Biochemist: The target is a bacterial lipoyl-binding domain-containing protein: MRYNIEIPPTADGALEVTVVSWIKETGAQVSKGQELAEATTEKITLYVTSPADGTLSEIVVKAGSKVKVGTVIGVIDGD

The starting nanobody, numbered sequentially, is: EVQLLESGGGLVQAGDSLRLSCAASGRTFSIDINGWFRQAPGKEREFVAAINVGDGSTYYADSVKGRFTISRDNAKNTVYLQMNSLKPEDTAIYYCAAYIYERVGDRVRLPVDQYWGQGTQVTVSS

The predicted pose of the binder on its target:
């Protein structure tokens, strides 16, 4: 089953974030809640976590890109 | 574990109002942020509104600002989306979300755990 990894709402009310880095590579095994990417606003850093157990099958948004809250940045193929 | 159940969707006319509810159960005291998202046919899911449970602050996508209001009843563990002045472009499945994050010491790096409801259909006819 495919799960989208989406930028979550931020605690500081920012509507856009910058994807700073991907912590995992395509093909990595991941667990629900595991940190997959670091993103930042001007004020806070947040980690985007996996919605499910599975494999990180696609990185849609590369590090360095600025995107809106809710943007799909990657895909998990669920176990 | 947190479970979320949306209700209140339906078919309305342009200009009408509608109120969505999202009841949370389970480990609800850990929720840091509640949000609403929507997905129209053929489009990607998009952010609508969020509320910070700790301080009550709210924020909205530009497309709904001034028309939609997010709120939360802490006693009922229920978040609401009041939708006024509805337009046909507001037609979508509306999803409720809950986000849990951890603080580590004085420096805050926030891993996010997340939960989603099943969605409720809102259809706005012209």
């Amino acid at each position: 089953m495919r799960y989208n990894i989406e930028i979550p709402p931020t605690a500081d009310g920012a509507l856009e974030v910058t994807v700073v880095s991907w912590i995992k590579e395509t093909g990595a095994q991941v667990s629900k809640g595991q940190e997959l990417a670091e993103a930042t606003t001007e004020k806070i850093t947040l980690y985007v976590t996996s919605p499910a157990d599975g494999t990180l099958s696609e990185i849609v948004v590369k590090a360095g890109s600025k995107v809106k809250v809710g943007t799909v940045i990657g895909v998990i193929d669920g176990d | 574990e947190v479970q979320l159940l949306e209700s209140g969707g339906g078919l309305v006319q342009a200009g009408d109002s509608l109120r969505l509810s999202c009841a949370a159960s389970g480990r609800t005291f850990s929720i840091d942020i509640n949000g609403w998202f929507r997905q129209a046919p053929g489009k990607e899911r998009e952010f609508v509104a969020a509320i910070n449970v700790g301080d009550g602050s709210t924020y909205y996508a530009d497309s709904v600002k001034g028309r939609f209001t997010i709120s939360r009843d802490n006693a009922k563990n229920t978040v609401y989306l009041q939708m006024n002045s509805l337009k046909p472009e507001d037609t979508a499945i509306y999803y409720c979300a809950a986000y849990i994050y951890e603080r580590v010491g004085d420096r805050v790096r926030l891993p996010v755990d997340q939960y989603w409801g099943q969605g409720t259909q809102v259809t706005v006819s012209s």

Structural biologist: Every structure and effect here is computed, not measured, and comes from a prediction model's assessment of the interface.

Biochemist: The first mutant combines Y59F in CDR2 with L110G in CDR3. Y59 touches target P9 and G13 and hydrogen-bonds to the T10 backbone. L110 rests on target L46 and pairs backbones with Y47. What happens?

Structural biologist: It ranks better and becomes the current lead. F59 keeps the packing but loses the hydrogen bond. G110 pairs with both Y47 and T49, while binder Y101 and P111 reach target P8. Removing the leucine may let CDR3 lie closer to the target strand, though the mutations aren't tested separately.

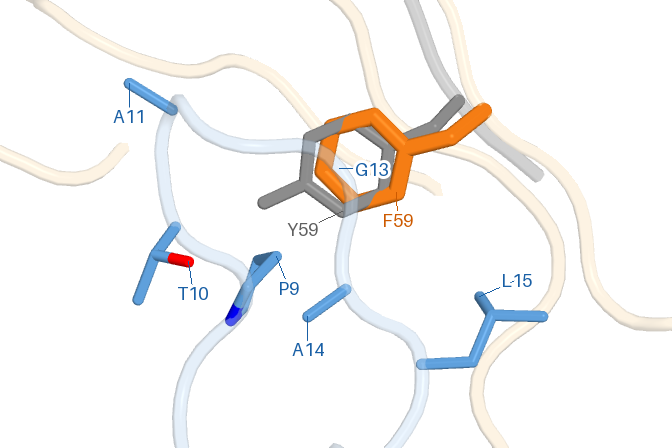
Y59F near target P9, T10 and G13, with the old side chain gray, the new one orange and target residues blue. Only one of the repeated predictions is pictured each time, with dashes for its possible hydrogen bonds; the text follows the consensus of the predictions, so the two can differ.

Biochemist: Next come F59Y and R103Y. F59 sits against target P9 and G13, and R103, in CDR3, only grazes target A11.

Structural biologist: Computed binding goes up, and both mutations are carried forward. Y59 regains its bond to the T10 backbone and also packs against T10 and L15. Y103 has no lasting contact. The restored hydroxyl is a plausible cause, but I can't exclude an effect from position 103.

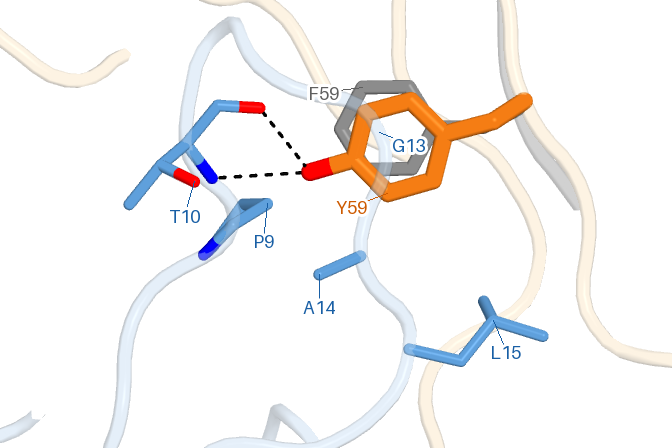
F59Y beside target P9, T10, G13 and L15.

Biochemist: What about P111L? This CDR3 proline leans on target P8, and its backbone hydrogen-bonds to T49.

Structural biologist: The mutant ranks far worse. L111 keeps the T49 bond but leaves P8, and binder V108 loses its backbone pairing with target T45. Proline restricts the backbone, so it probably holds the loop in shape as well as fitting against P8.

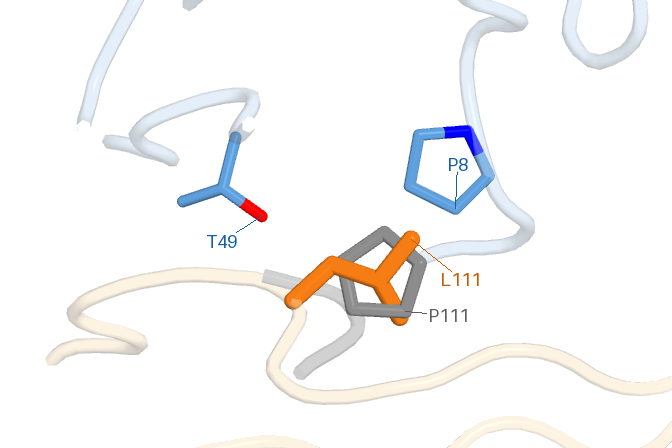
P111L with target P8 and T49.

Biochemist: Now V108Y with G110Y, both in CDR3. V108 covers target L46 and pairs backbones with T45 and Y47, while G110 pairs with Y47 and T49.

Structural biologist: Computed binding falls sharply. Y108 touches T45 and Y110 touches Y47, but neither keeps the backbone pairing. Strands must approach closely to pair, and one or both rings may be too bulky for that.

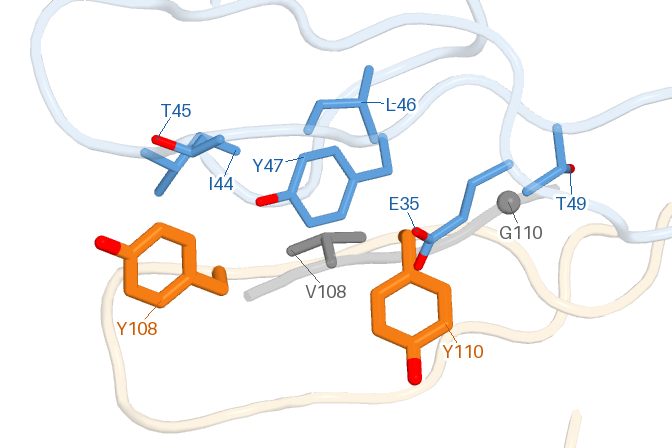
V108Y and G110Y along target residues I44 to Y47 and T49.

Biochemist: And G110T with V112L? G110 has those same backbone bonds, and its CDR3 neighbor V112 just brushes target K32 and T49.

Structural biologist: This ranks far below the current lead. T110 still pairs with Y47, hydrogen-bonds to T49, and packs against P8, L46 and V48, while L112 only skims K32. Binder Y101 loses target L46, so threonine may crowd it, but the contacts don't readily explain so large a drop.

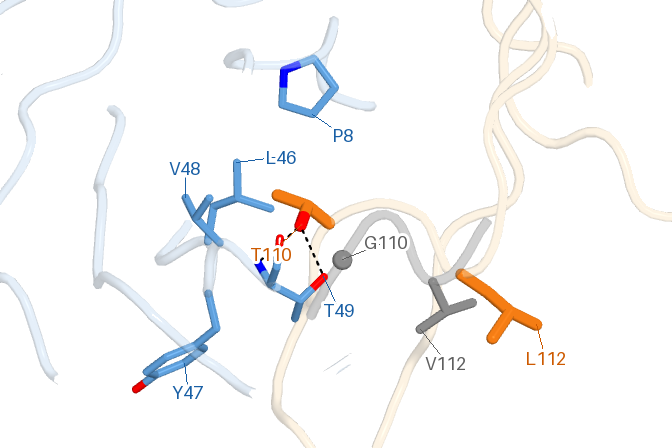
G110T and V112L, with target P8, L46, Y47, V48 and T49.

Biochemist: Take V112I alone, changing the valine that lies lightly against target K32 and T49.

Structural biologist: The ranking is essentially unchanged, and the lead keeps valine. I112 makes the same glancing contacts. This position seems peripheral enough that an extra methyl group matters little.

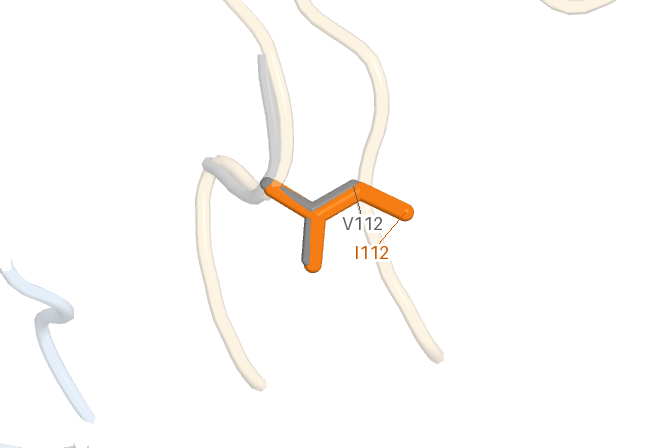
V112I, with no target residue near enough to be drawn.

Biochemist: What does V108N do? The valine lies on target L46, with its backbone bonded to T45 and Y47.

Structural biologist: Computed binding goes down. N108 makes only faint contact with T45 and Y47, and binder G110 loses its pairing with T49. Valine favors an extended strand and suits a nonpolar neighbor like L46. Asparagine is poor at both, which probably loosens this stretch.

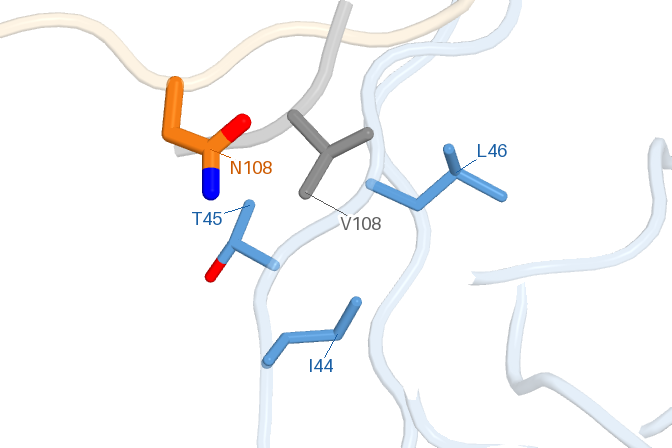
V108N next to target I44, T45 and L46.

Biochemist: Then Y59V with Y99S. Y59 spans target P9, T10, G13 and L15 and bonds to the T10 backbone. Y99, in CDR3, packs against target P8 and P9.

Structural biologist: The pair ranks much worse. V59 retains only G13 and L15, and S99 has no stable contact. A salt bridge appears between binder D62 and target K68, while another, between binder D113 and target K32, disappears. Aromatic rings pack well against prolines, so taking both away from P9 is a likely cost.

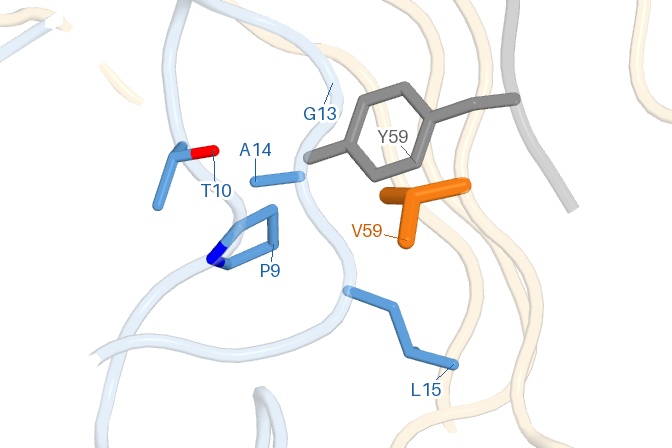
Y59V with target P9, T10, G13 and L15.

Biochemist: How about D32N with G110L? D32, in CDR1, has no regular target contact, and G110 pairs with target Y47 and T49.

Structural biologist: That ranks worse. N32 stays out of the interface too. L110 touches P8 and keeps the Y47 pairing but not the T49 pairing, and binder Y101 loses target P8 and L46. This roughly reverses what followed L110G, suggesting that a side chain here displaces Y101, although D32N could contribute.

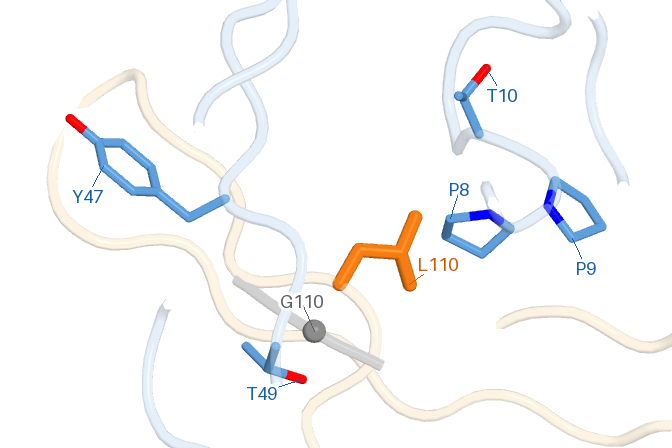
G110L near target P8, P9, Y47 and T49.

Biochemist: In CDR1, I33 packs against target P9, T10 and A11. What does I33V give?

Structural biologist: Computed binding rises, making this the current lead. V33 keeps those contacts. Binder N52 now touches target A11 and hydrogen-bonds to its backbone, and framework F47 regains target P9, although the D113 salt bridge to target K32 goes. The smaller side chain may let the target loop settle closer.

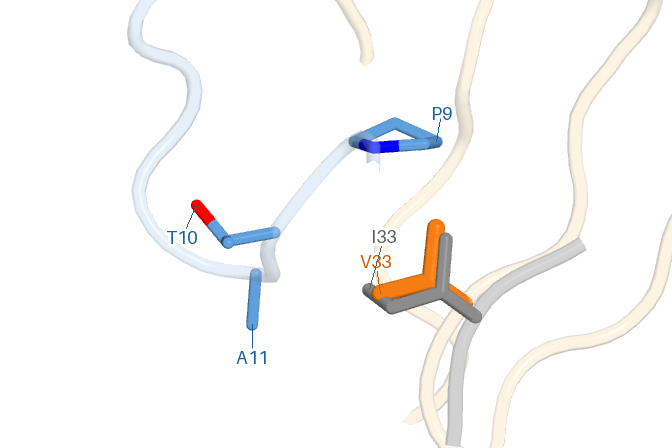
I33V against target P9, T10 and A11.

Biochemist: Now Y59V by itself. In this lead, Y59 touches target P9, G13, A14 and L15 and bonds to the T10 backbone.

Structural biologist: It ranks below the lead. V59 reaches only G13 and L15, and binder V33 and Y101 both lose target T10. Valine is short and has no hydroxyl, so it probably leaves this loop less well anchored.

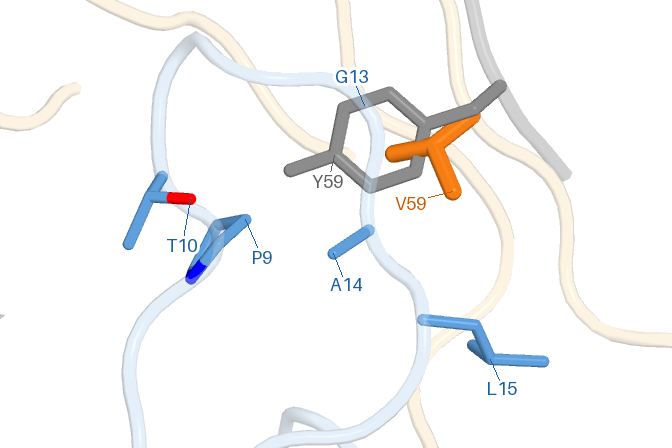
Y59V alongside target P9, T10, G13, A14 and L15.

Biochemist: Consider N52W with R109S. N52, in CDR2, touches target A11 and bonds to its backbone. R109, in CDR3, forms a salt bridge with target E35, bonds to the G33 backbone and rests on T49.

Structural biologist: Computed binding drops a long way. W52 packs against T10 and A11 and bonds to the T10 backbone, while binder V33 loses both residues. S109 keeps just a hydrogen bond to E35. Tryptophan may crowd the loop, and serine lacks arginine's charge and reach, but I can't divide the loss between them.

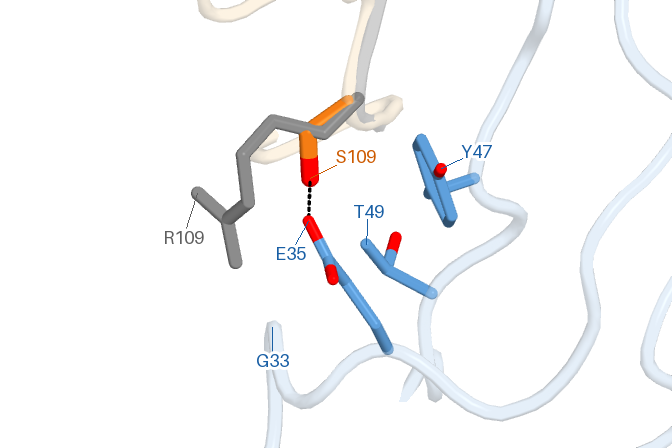
R109S with target G33, E35, Y47 and T49.

Biochemist: What of V33N with Y101H? V33 contacts target P9, T10 and A11. Y101, in CDR3, packs against target P8 and T10 and bonds to the P9 backbone.

Structural biologist: They rank far worse together. Both new residues merely graze the target, and framework F37 and F47 lose P9. The proline-rich loop seems to prefer nonpolar surfaces, and histidine probably can't reach as far as the tyrosine hydroxyl. Either change could dominate.

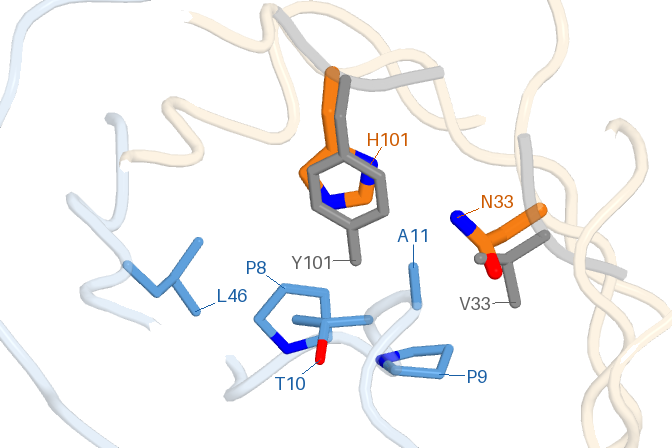
V33N and Y101H around target P8 to A11 and L46.

Biochemist: Next is Y99R with P111M. Y99 lies against target P8 and P9, while P111 touches P8 and bonds to T49 through its backbone.

Structural biologist: Computed binding goes down steeply. The model finds no reliable placement for the binder, so I can't describe new contacts. Both rings give way to long, flexible side chains, which plausibly dismantles the surface that holds P8.

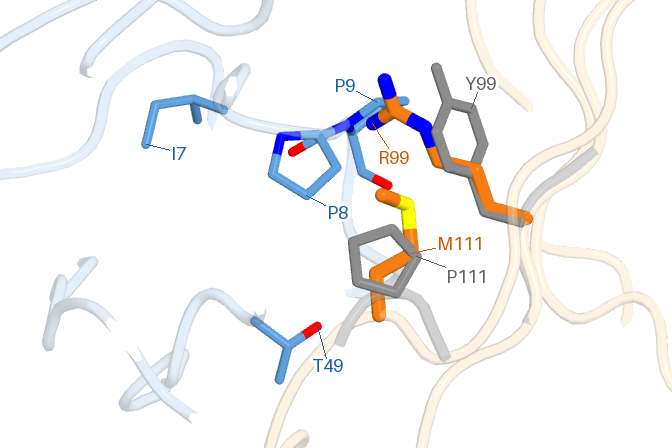
Y99R and P111M overlaid on the earlier design's pose, with target I7, P8, P9 and T49.

Biochemist: And Y59T? Again the tyrosine covers target P9, G13, A14 and L15, with its bond to the T10 backbone.

Structural biologist: It ranks about level, so the lead keeps tyrosine. T59 touches G13 and L15 and hydrogen-bonds to the G13 backbone, though binder V33 and N52 lose target A11. Threonine is about valine's size, so its better showing suggests that a hydroxyl reaching the loop backbone can make up for the missing ring.

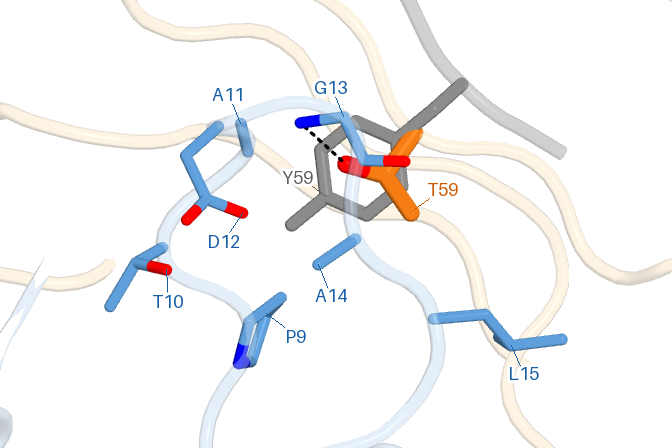
Y59T beside the target loop from P9 to L15.

Biochemist: What does Y99T do alone, replacing the ring that meets target P8 and P9?

Structural biologist: The ranking falls heavily, and no trustworthy model of the complex emerges. This isolates position 99 as important. With the serine and arginine mutants, it suggests that the prolines need a broad ring to pack against.

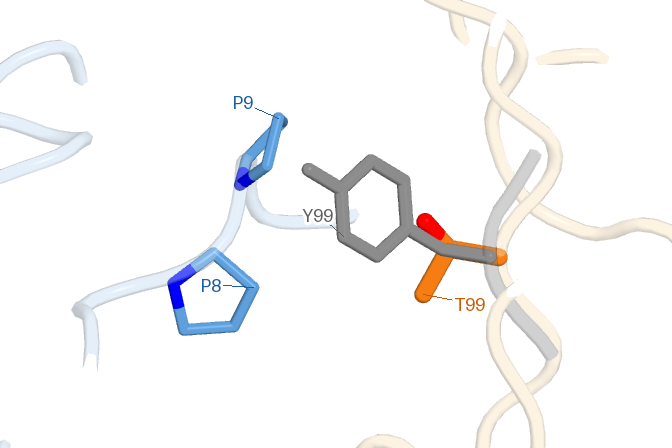
Y99T facing target P8 and P9.

Biochemist: Then V33L with Y59F. V33 meets target P9, T10 and A11, and Y59 has its packing from P9 to L15 and its T10 bond.

Structural biologist: Computed binding goes down. L33 keeps P9 and T10 but not A11, and binder N52 loses A11 as well. F59 touches only P9 and G13, without the hydrogen bond. Extra bulk at 33 and the missing hydroxyl at 59 could each weaken the predicted hold on this loop.

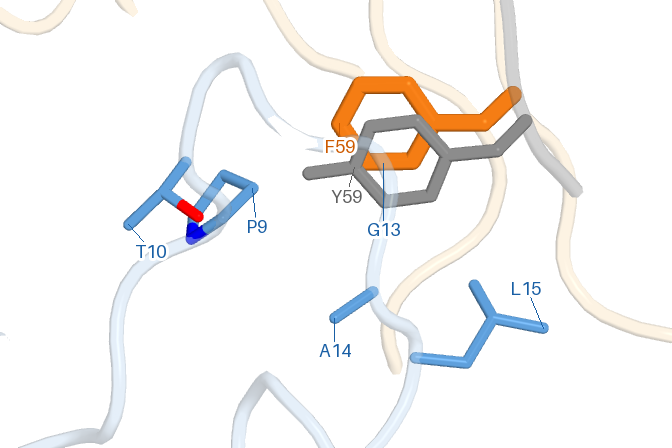
Y59F with target P9, T10, G13, A14 and L15.

Biochemist: Which design is best overall?

Structural biologist: The one carrying I33V, R103Y and L110G, with Y59 restored. It ranks far better than the start and has a confidently predicted interface. Its sequence is: EVQLLESGGGLVQAGDSLRLSCAASGRTFSIDVNGWFRQAPGKEREFVAAINVGDGSTYYADSVKGRFTISRDNAKNTVYLQMNSLKPEDTAIYYCAAYIYEYVGDRVRGPVDQYWGQGTQVTVSS

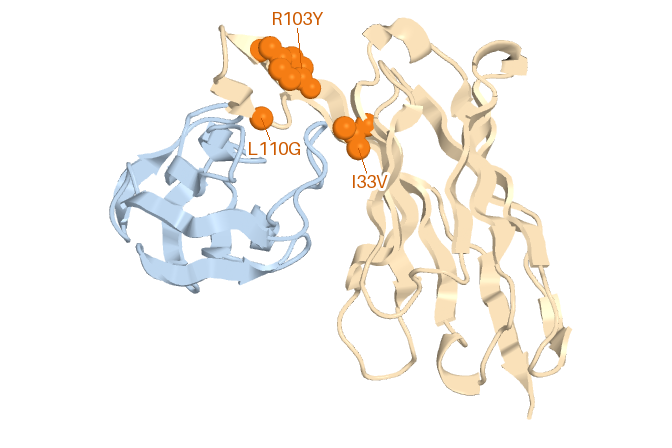
The final complex, with the target pale blue, the binder pale orange and side chains that differ from the start as orange spheres.

Biochemist: So what does this target want from a binder?

Structural biologist: The predictions favor a grip on two features. One is the target loop from P8 to L15. Its prolines are enclosed by the rings of binder Y99, Y101 and P111, with framework F37 and F47 alongside. A compact nonpolar residue suits binder position 33, and a side chain that hydrogen-bonds to the loop backbone, tyrosine or threonine, suits 59. Binder N52 holds target A11.

The other is the target strand from T45 to T49, which CDR3 pairs with backbone to backbone. That favors valine at 108, glycine at 110 and proline at 111. Binder R109 and R45 add salt bridges to target E35 and E6, though neither is tested alone.

The predictions argue most directly against losing Y99 or P111, asparagine at 108 and valine at 59. Paired mutations also warn against side chains at 110, bulk at 52 or 108, and polar or larger residues at 33. Extra contacts seem to offer little when they disturb the strand pairing or the rings around the target's prolines.